Variants of a minibinder against Ras guanine nucleotide exchange factor K

Let's begin with the surface the binder covers: an extended loop at the start of the target chain, and beside it a helical face of aromatic, aliphatic and small polar side chains. The target is the N-terminal Ras-GEF domain of Ras guanine nucleotide exchange factor K, from Dictyostelium discoideum. Every structure and binding effect here is computed, and none is measured.

The target sequence: LNAEIDAATLNKLIIRLTNPVFHDLTFMKTFLMTYSSYTTTTTLLKKLFERFQVPTHIDERERLSAQLRVANVIKYWVEHHYEDFCHESTKLMVDFVDTHMMIAFPTLGVQIRNCILKRT

The starting minibinder, 78 residues long: SDEKDNYFIVFLDKDGKVLFIAYVTIKKEEFNKEDLKEVLYKAGDKIVDNLKILRVTKDKKGKKKDKEQIVNVKELLK

The binder's second strand pairs with the target loop through backbone hydrogen bonds, while its sheet lays side chains over the helices. Each candidate is made from the best design so far, which we call the template, and compared with it.

We start with F8P, in the binder's first strand. Basically, it pushes predicted binding sharply downward. Phe8 lies against the target's Leu13, Phe27, Thr30, Phe31 and Thr34, whereas proline reaches only the threonines. It probably leaves a hydrophobic hollow empty, and its ring suits a strand poorly.

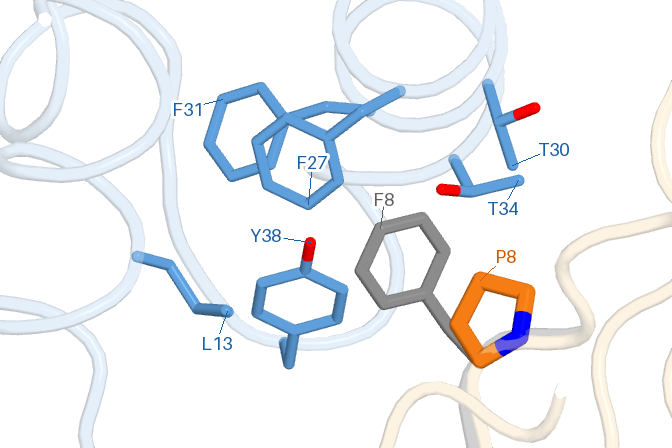
F8P, with the old side chain gray, the new one orange, and target Leu13, Phe27, Thr30, Phe31, Thr34 and Tyr38 blue. Each close-up shows one of several predicted models, with close polar atoms joined by dashes; the description keeps to bonds found in a majority of the models.

With T25Y, in the second strand, the binder is predicted to be looser than the template. Both threonine and tyrosine make a backbone hydrogen bond with target Glu4, so the contacts don't explain the drop.

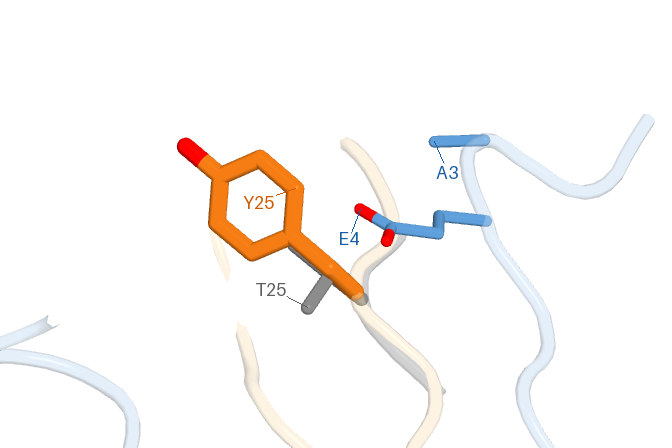
T25Y beside target Ala3 and Glu4.

After N6Y, in the first strand, predicted affinity holds. Tyrosine keeps the asparagine's contact with target Thr30 and adds Thr26. Meanwhile, binder Phe8 loses target Leu13 and binder Tyr23 loses target Thr30, which may cancel the gain.

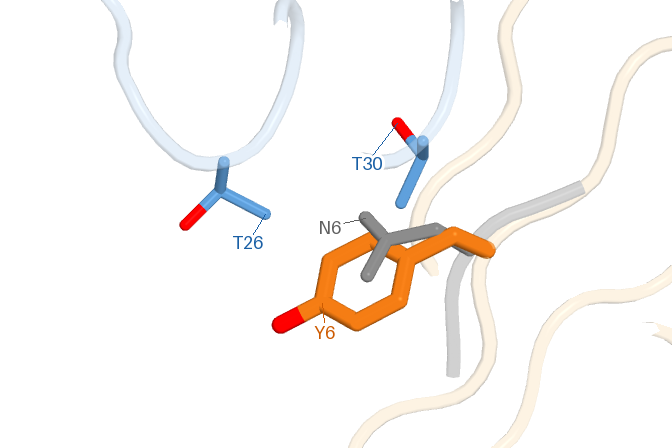
N6Y with target Thr26 and Thr30.

Y23T, in the second strand, pushes modelled binding downward. The tyrosine rests against the target's Arg16, Phe27 and Thr30. Threonine exchanges that packing for new hydrogen bonds to target Arg16 and the Asp6 backbone, which apparently cannot make up for the ring.

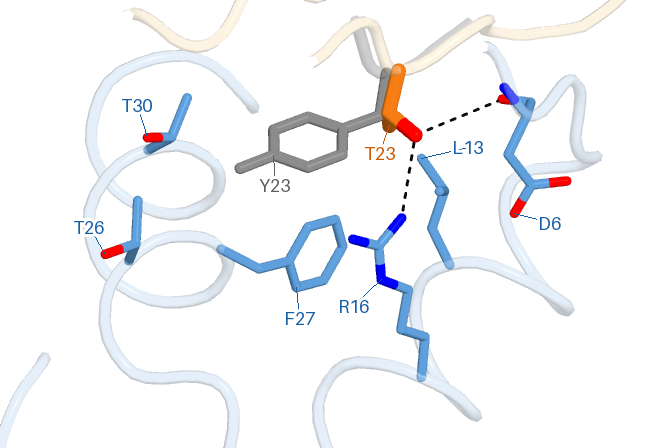
Y23T among target Asp6, Arg16, Phe27 and Thr30.

With Y23F at the same position, we expect a binder on par with the template. Phenylalanine still covers target Phe27 and Thr30, although contact with Arg16 and backbone bonds to Asp6 and Glu4 disappear. This suggests the ring matters more than its hydroxyl.

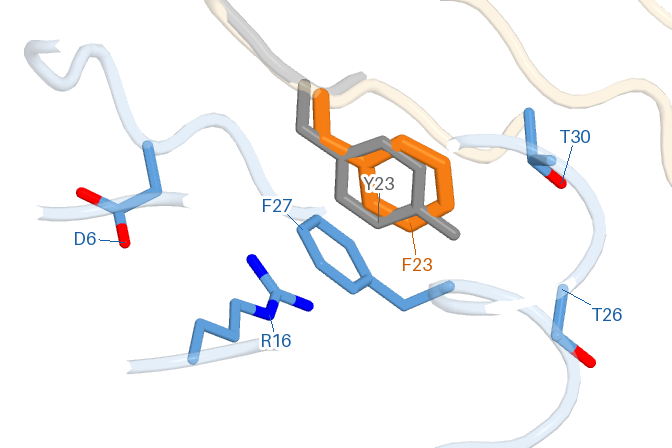
Y23F near target Asp6, Arg16, Phe27 and Thr30.

After L54Y, in the third strand, computed affinity stays about level. Leucine touches the target's Thr34, Ser37 and Tyr38, and tyrosine keeps only Ser37. The binder shifts, however, and its Phe8 trades target Leu13 and Phe27 for Ser37 and Tyr38, perhaps compensating.

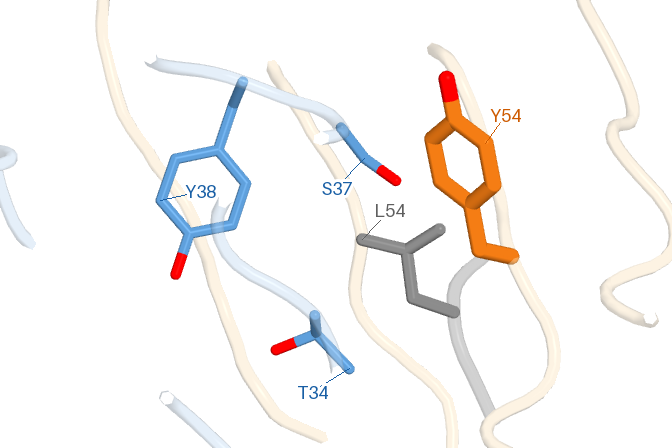
L54Y facing target Thr34, Ser37 and Tyr38.

Basically, K65L, in the fourth strand, leaves predicted binding where it is. Lysine lies along target Met33 and hydrogen-bonds to Ser37. Leucine retains just the Met33 contact, so that hydrogen bond seems dispensable.

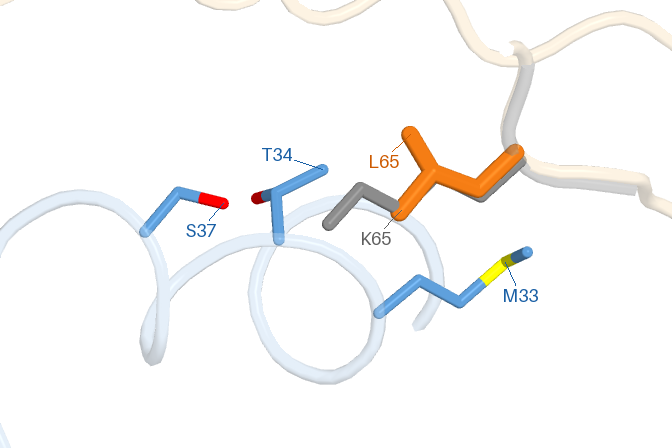
K65L alongside target Met33, Thr34 and Ser37.

With K65T, the modelled binder is likely looser than the template. Threonine also lacks the bond to target Ser37, but it only grazes Met33, and some packing elsewhere goes too. Set beside leucine, it suggests this position needs enough hydrocarbon to reach the methionine.

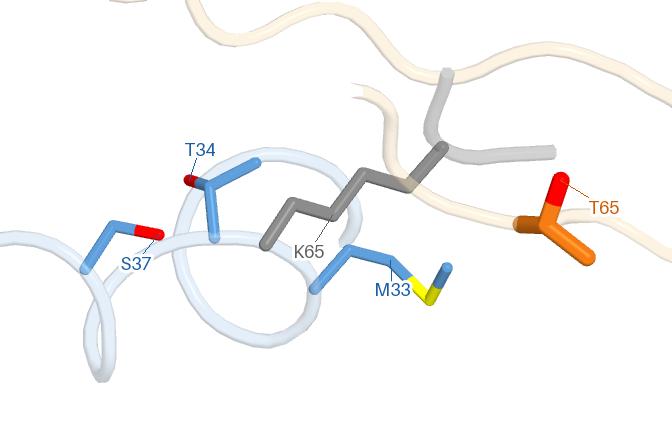
K65T alongside target Met33, Thr34 and Ser37.

As a result of V10I, in the first strand, predicted affinity decreases. Either side chain meets target Tyr38, but binder Phe8 now loses target Leu13, and binder Lys65 its bond to target Ser37. The extra carbon may crowd a snug spot.

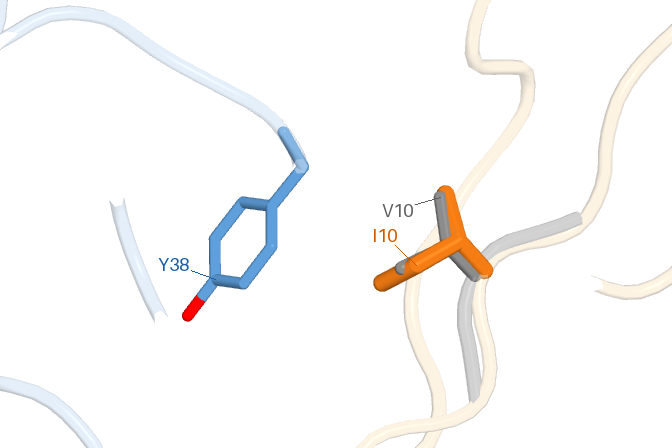
V10I next to target Tyr38.

I21A, in the second strand, pushes computed binding steeply downward. The backbone bond to target Ala8 survives, but alanine cannot reach Leu13 and Tyr38 as isoleucine does. Losing that hydrophobic bridge between the helices is the likely cost.

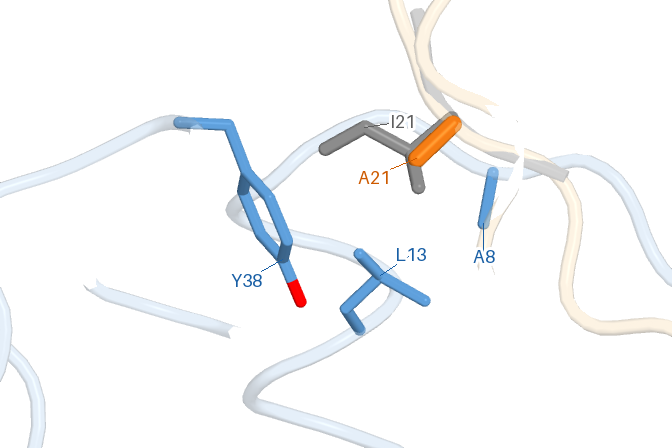
I21A with target Ala8, Leu13 and Tyr38.

With F8M, the binder is predicted to be tighter than the template. Methionine keeps the target's Phe27, Thr30, Phe31 and Thr34 and exchanges Leu13 for Tyr38, while binder Ile21 gains target Leu10. A flexible chain may fit this hollow better than a rigid ring. This candidate replaces the starting design as the template.

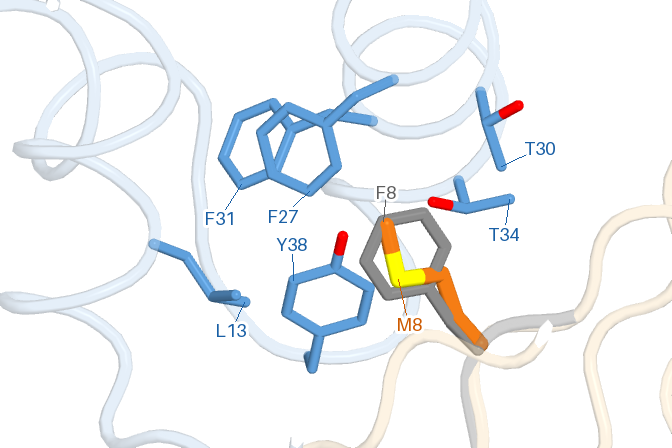
F8M among target Leu13, Phe27, Thr30, Phe31, Thr34 and Tyr38.

As a result of V56W, in the third strand, expected affinity falls a long way. Tryptophan keeps valine's contacts with target Thr30 and Met33, adding Lys29 and a hydrogen bond to Thr30. But the binder's Lys63 and Lys65 both come off target Met33, so the bulky ring probably displaces its neighbours.

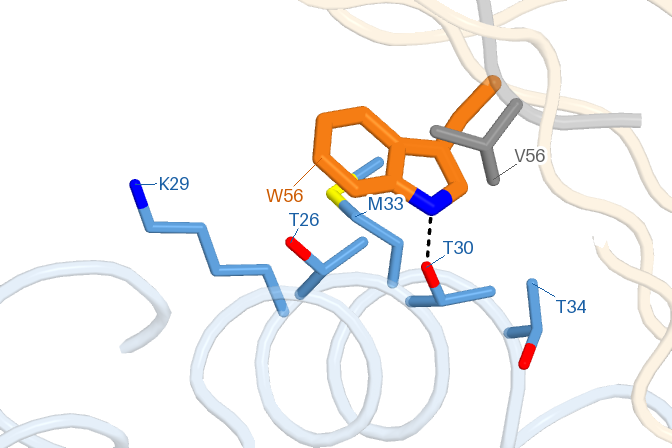
V56W over target Lys29, Thr30, Met33 and Thr34.

E68D, in a binder loop, basically moves predicted binding nowhere. Aspartate is shorter than glutamate, but it carries the same charge and still hydrogen-bonds to target Ser37.

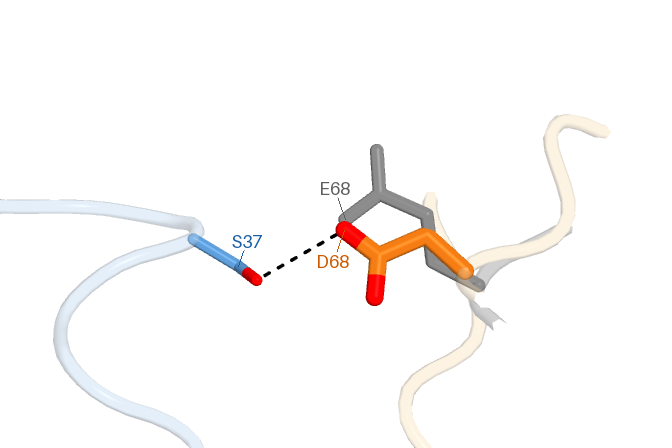
E68D beside target Ser37.

With Y23F, now alongside Met8, the binder is again predicted to match the template. The ring keeps target Arg16, Phe27 and Thr30 and adds Thr26, while backbone bonds to Asp6 and Glu4 go missing. Either aromatic seems to serve, and tyrosine stays.

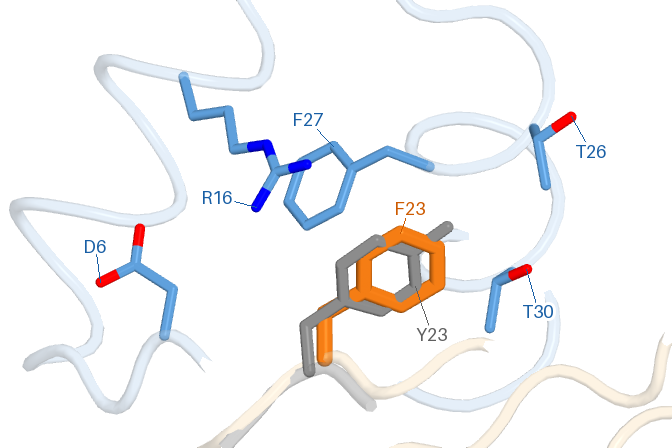
Y23F with target Asp6, Arg16, Thr26, Phe27 and Thr30.

As a result of K63I, in the fourth strand, modelled affinity increases. In the template, lysine touches only target Met33, whereas isoleucine also meets Lys29. It favors strands and removes a positive charge near that target lysine, either of which could help. We carry this mutation forward with F8M.

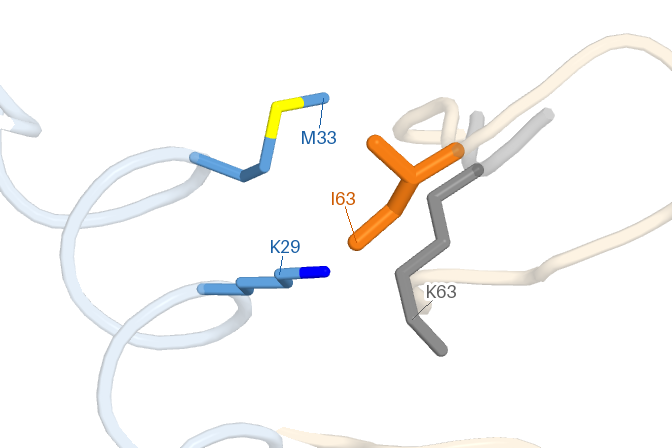
K63I facing target Lys29 and Met33.

K42T, in the binder's first helix, pushes predicted binding neither way. Threonine keeps the contact with target Ile5 and adds a hydrogen bond to the Ala7 backbone. Losses nearby, including binder Tyr23's backbone bond to target Asp6, may offset it. The template keeps lysine.

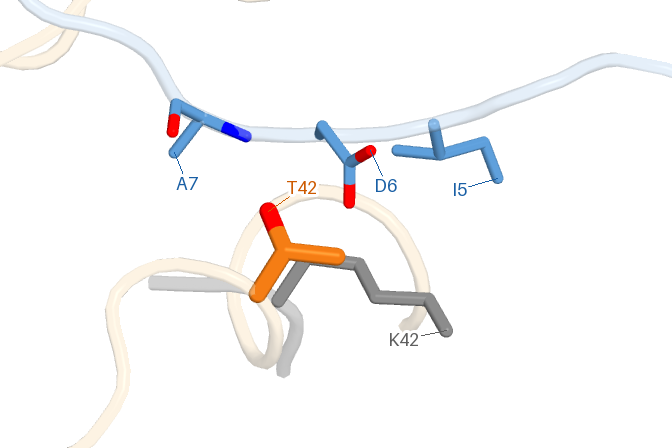
K42T near target Ile5, Asp6 and Ala7.

With F20L, in the second strand, we expect a tighter binder than the template. Phenylalanine touches only target Ala7, while leucine lies along Ala7, Ala8 and Thr9. That closer fit to the loop seems to outweigh losing binder Tyr23's backbone bond to target Asp6. The mutation joins the template.

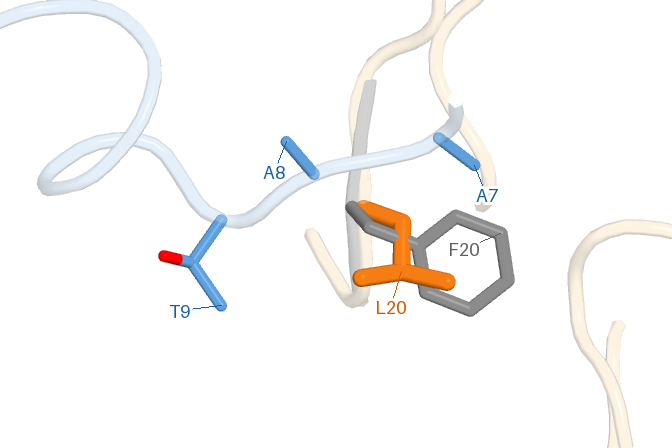
F20L along target Ala7, Ala8 and Thr9.

As a result of M8I, predicted affinity decreases greatly. Isoleucine holds target Thr34 and Tyr38 but gives up methionine's contacts with Phe27, Thr30 and Phe31. Like proline, it appears too short to reach the target's phenylalanines, however hydrophobic it is. Methionine stays.

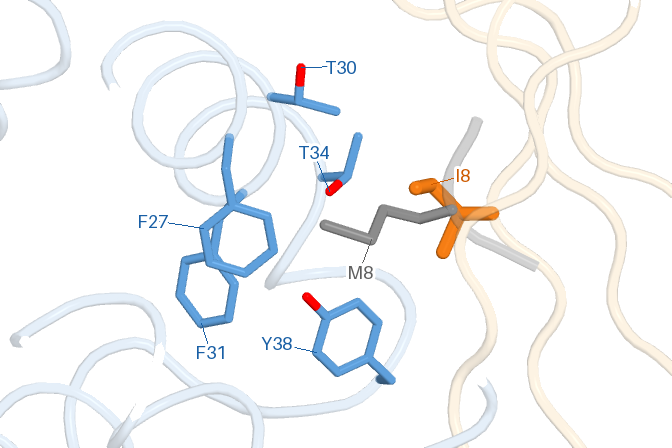
M8I among target Phe27, Thr30, Phe31, Thr34 and Tyr38.

The best design of the series is therefore F8M+F20L+K63I. It is predicted to bind far better than the start, and its interface is modelled with confidence.

Its sequence: SDEKDNYMIVFLDKDGKVLLIAYVTIKKEEFNKEDLKEVLYKAGDKIVDNLKILRVTKDKKGIKKDKEQIVNVKELLK

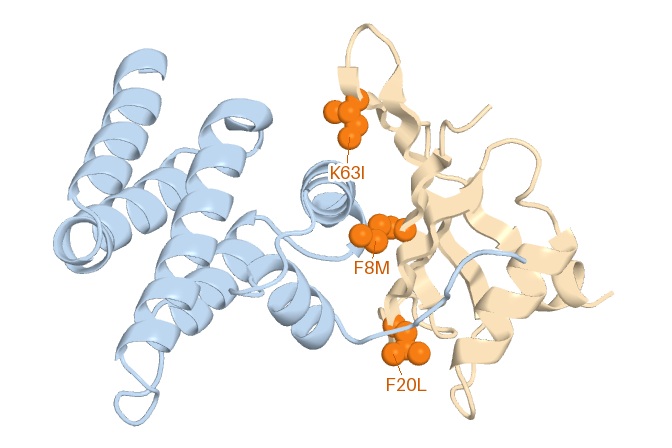
The whole final complex, with the target pale blue, the binder pale orange, and side chains that differ from the start as orange spheres.

So what does this target want? On the helical face, the predictions favor a long, flexible hydrophobic side chain at binder position 8, reaching target Phe27 and Phe31, with isoleucine at 21 spanning target Leu13 and Tyr38, and an aromatic ring at 23. Around target Met33, they favor compact valine at binder position 56, isoleucine at 63, and the reach of lysine or leucine at 65. Along the target loop, they favor leucine at binder position 20, next to the backbone pairing with target Ala8.

Binder positions 6, 42, 54 and 68 tolerate the mutations tried. The predictions argue against proline or isoleucine at 8, small residues at 21, 23 or 65, and extra bulk at 10, 25 or 56. Overall, they favor hydrophobic side chains of fitting length and shape over added hydrogen bonds.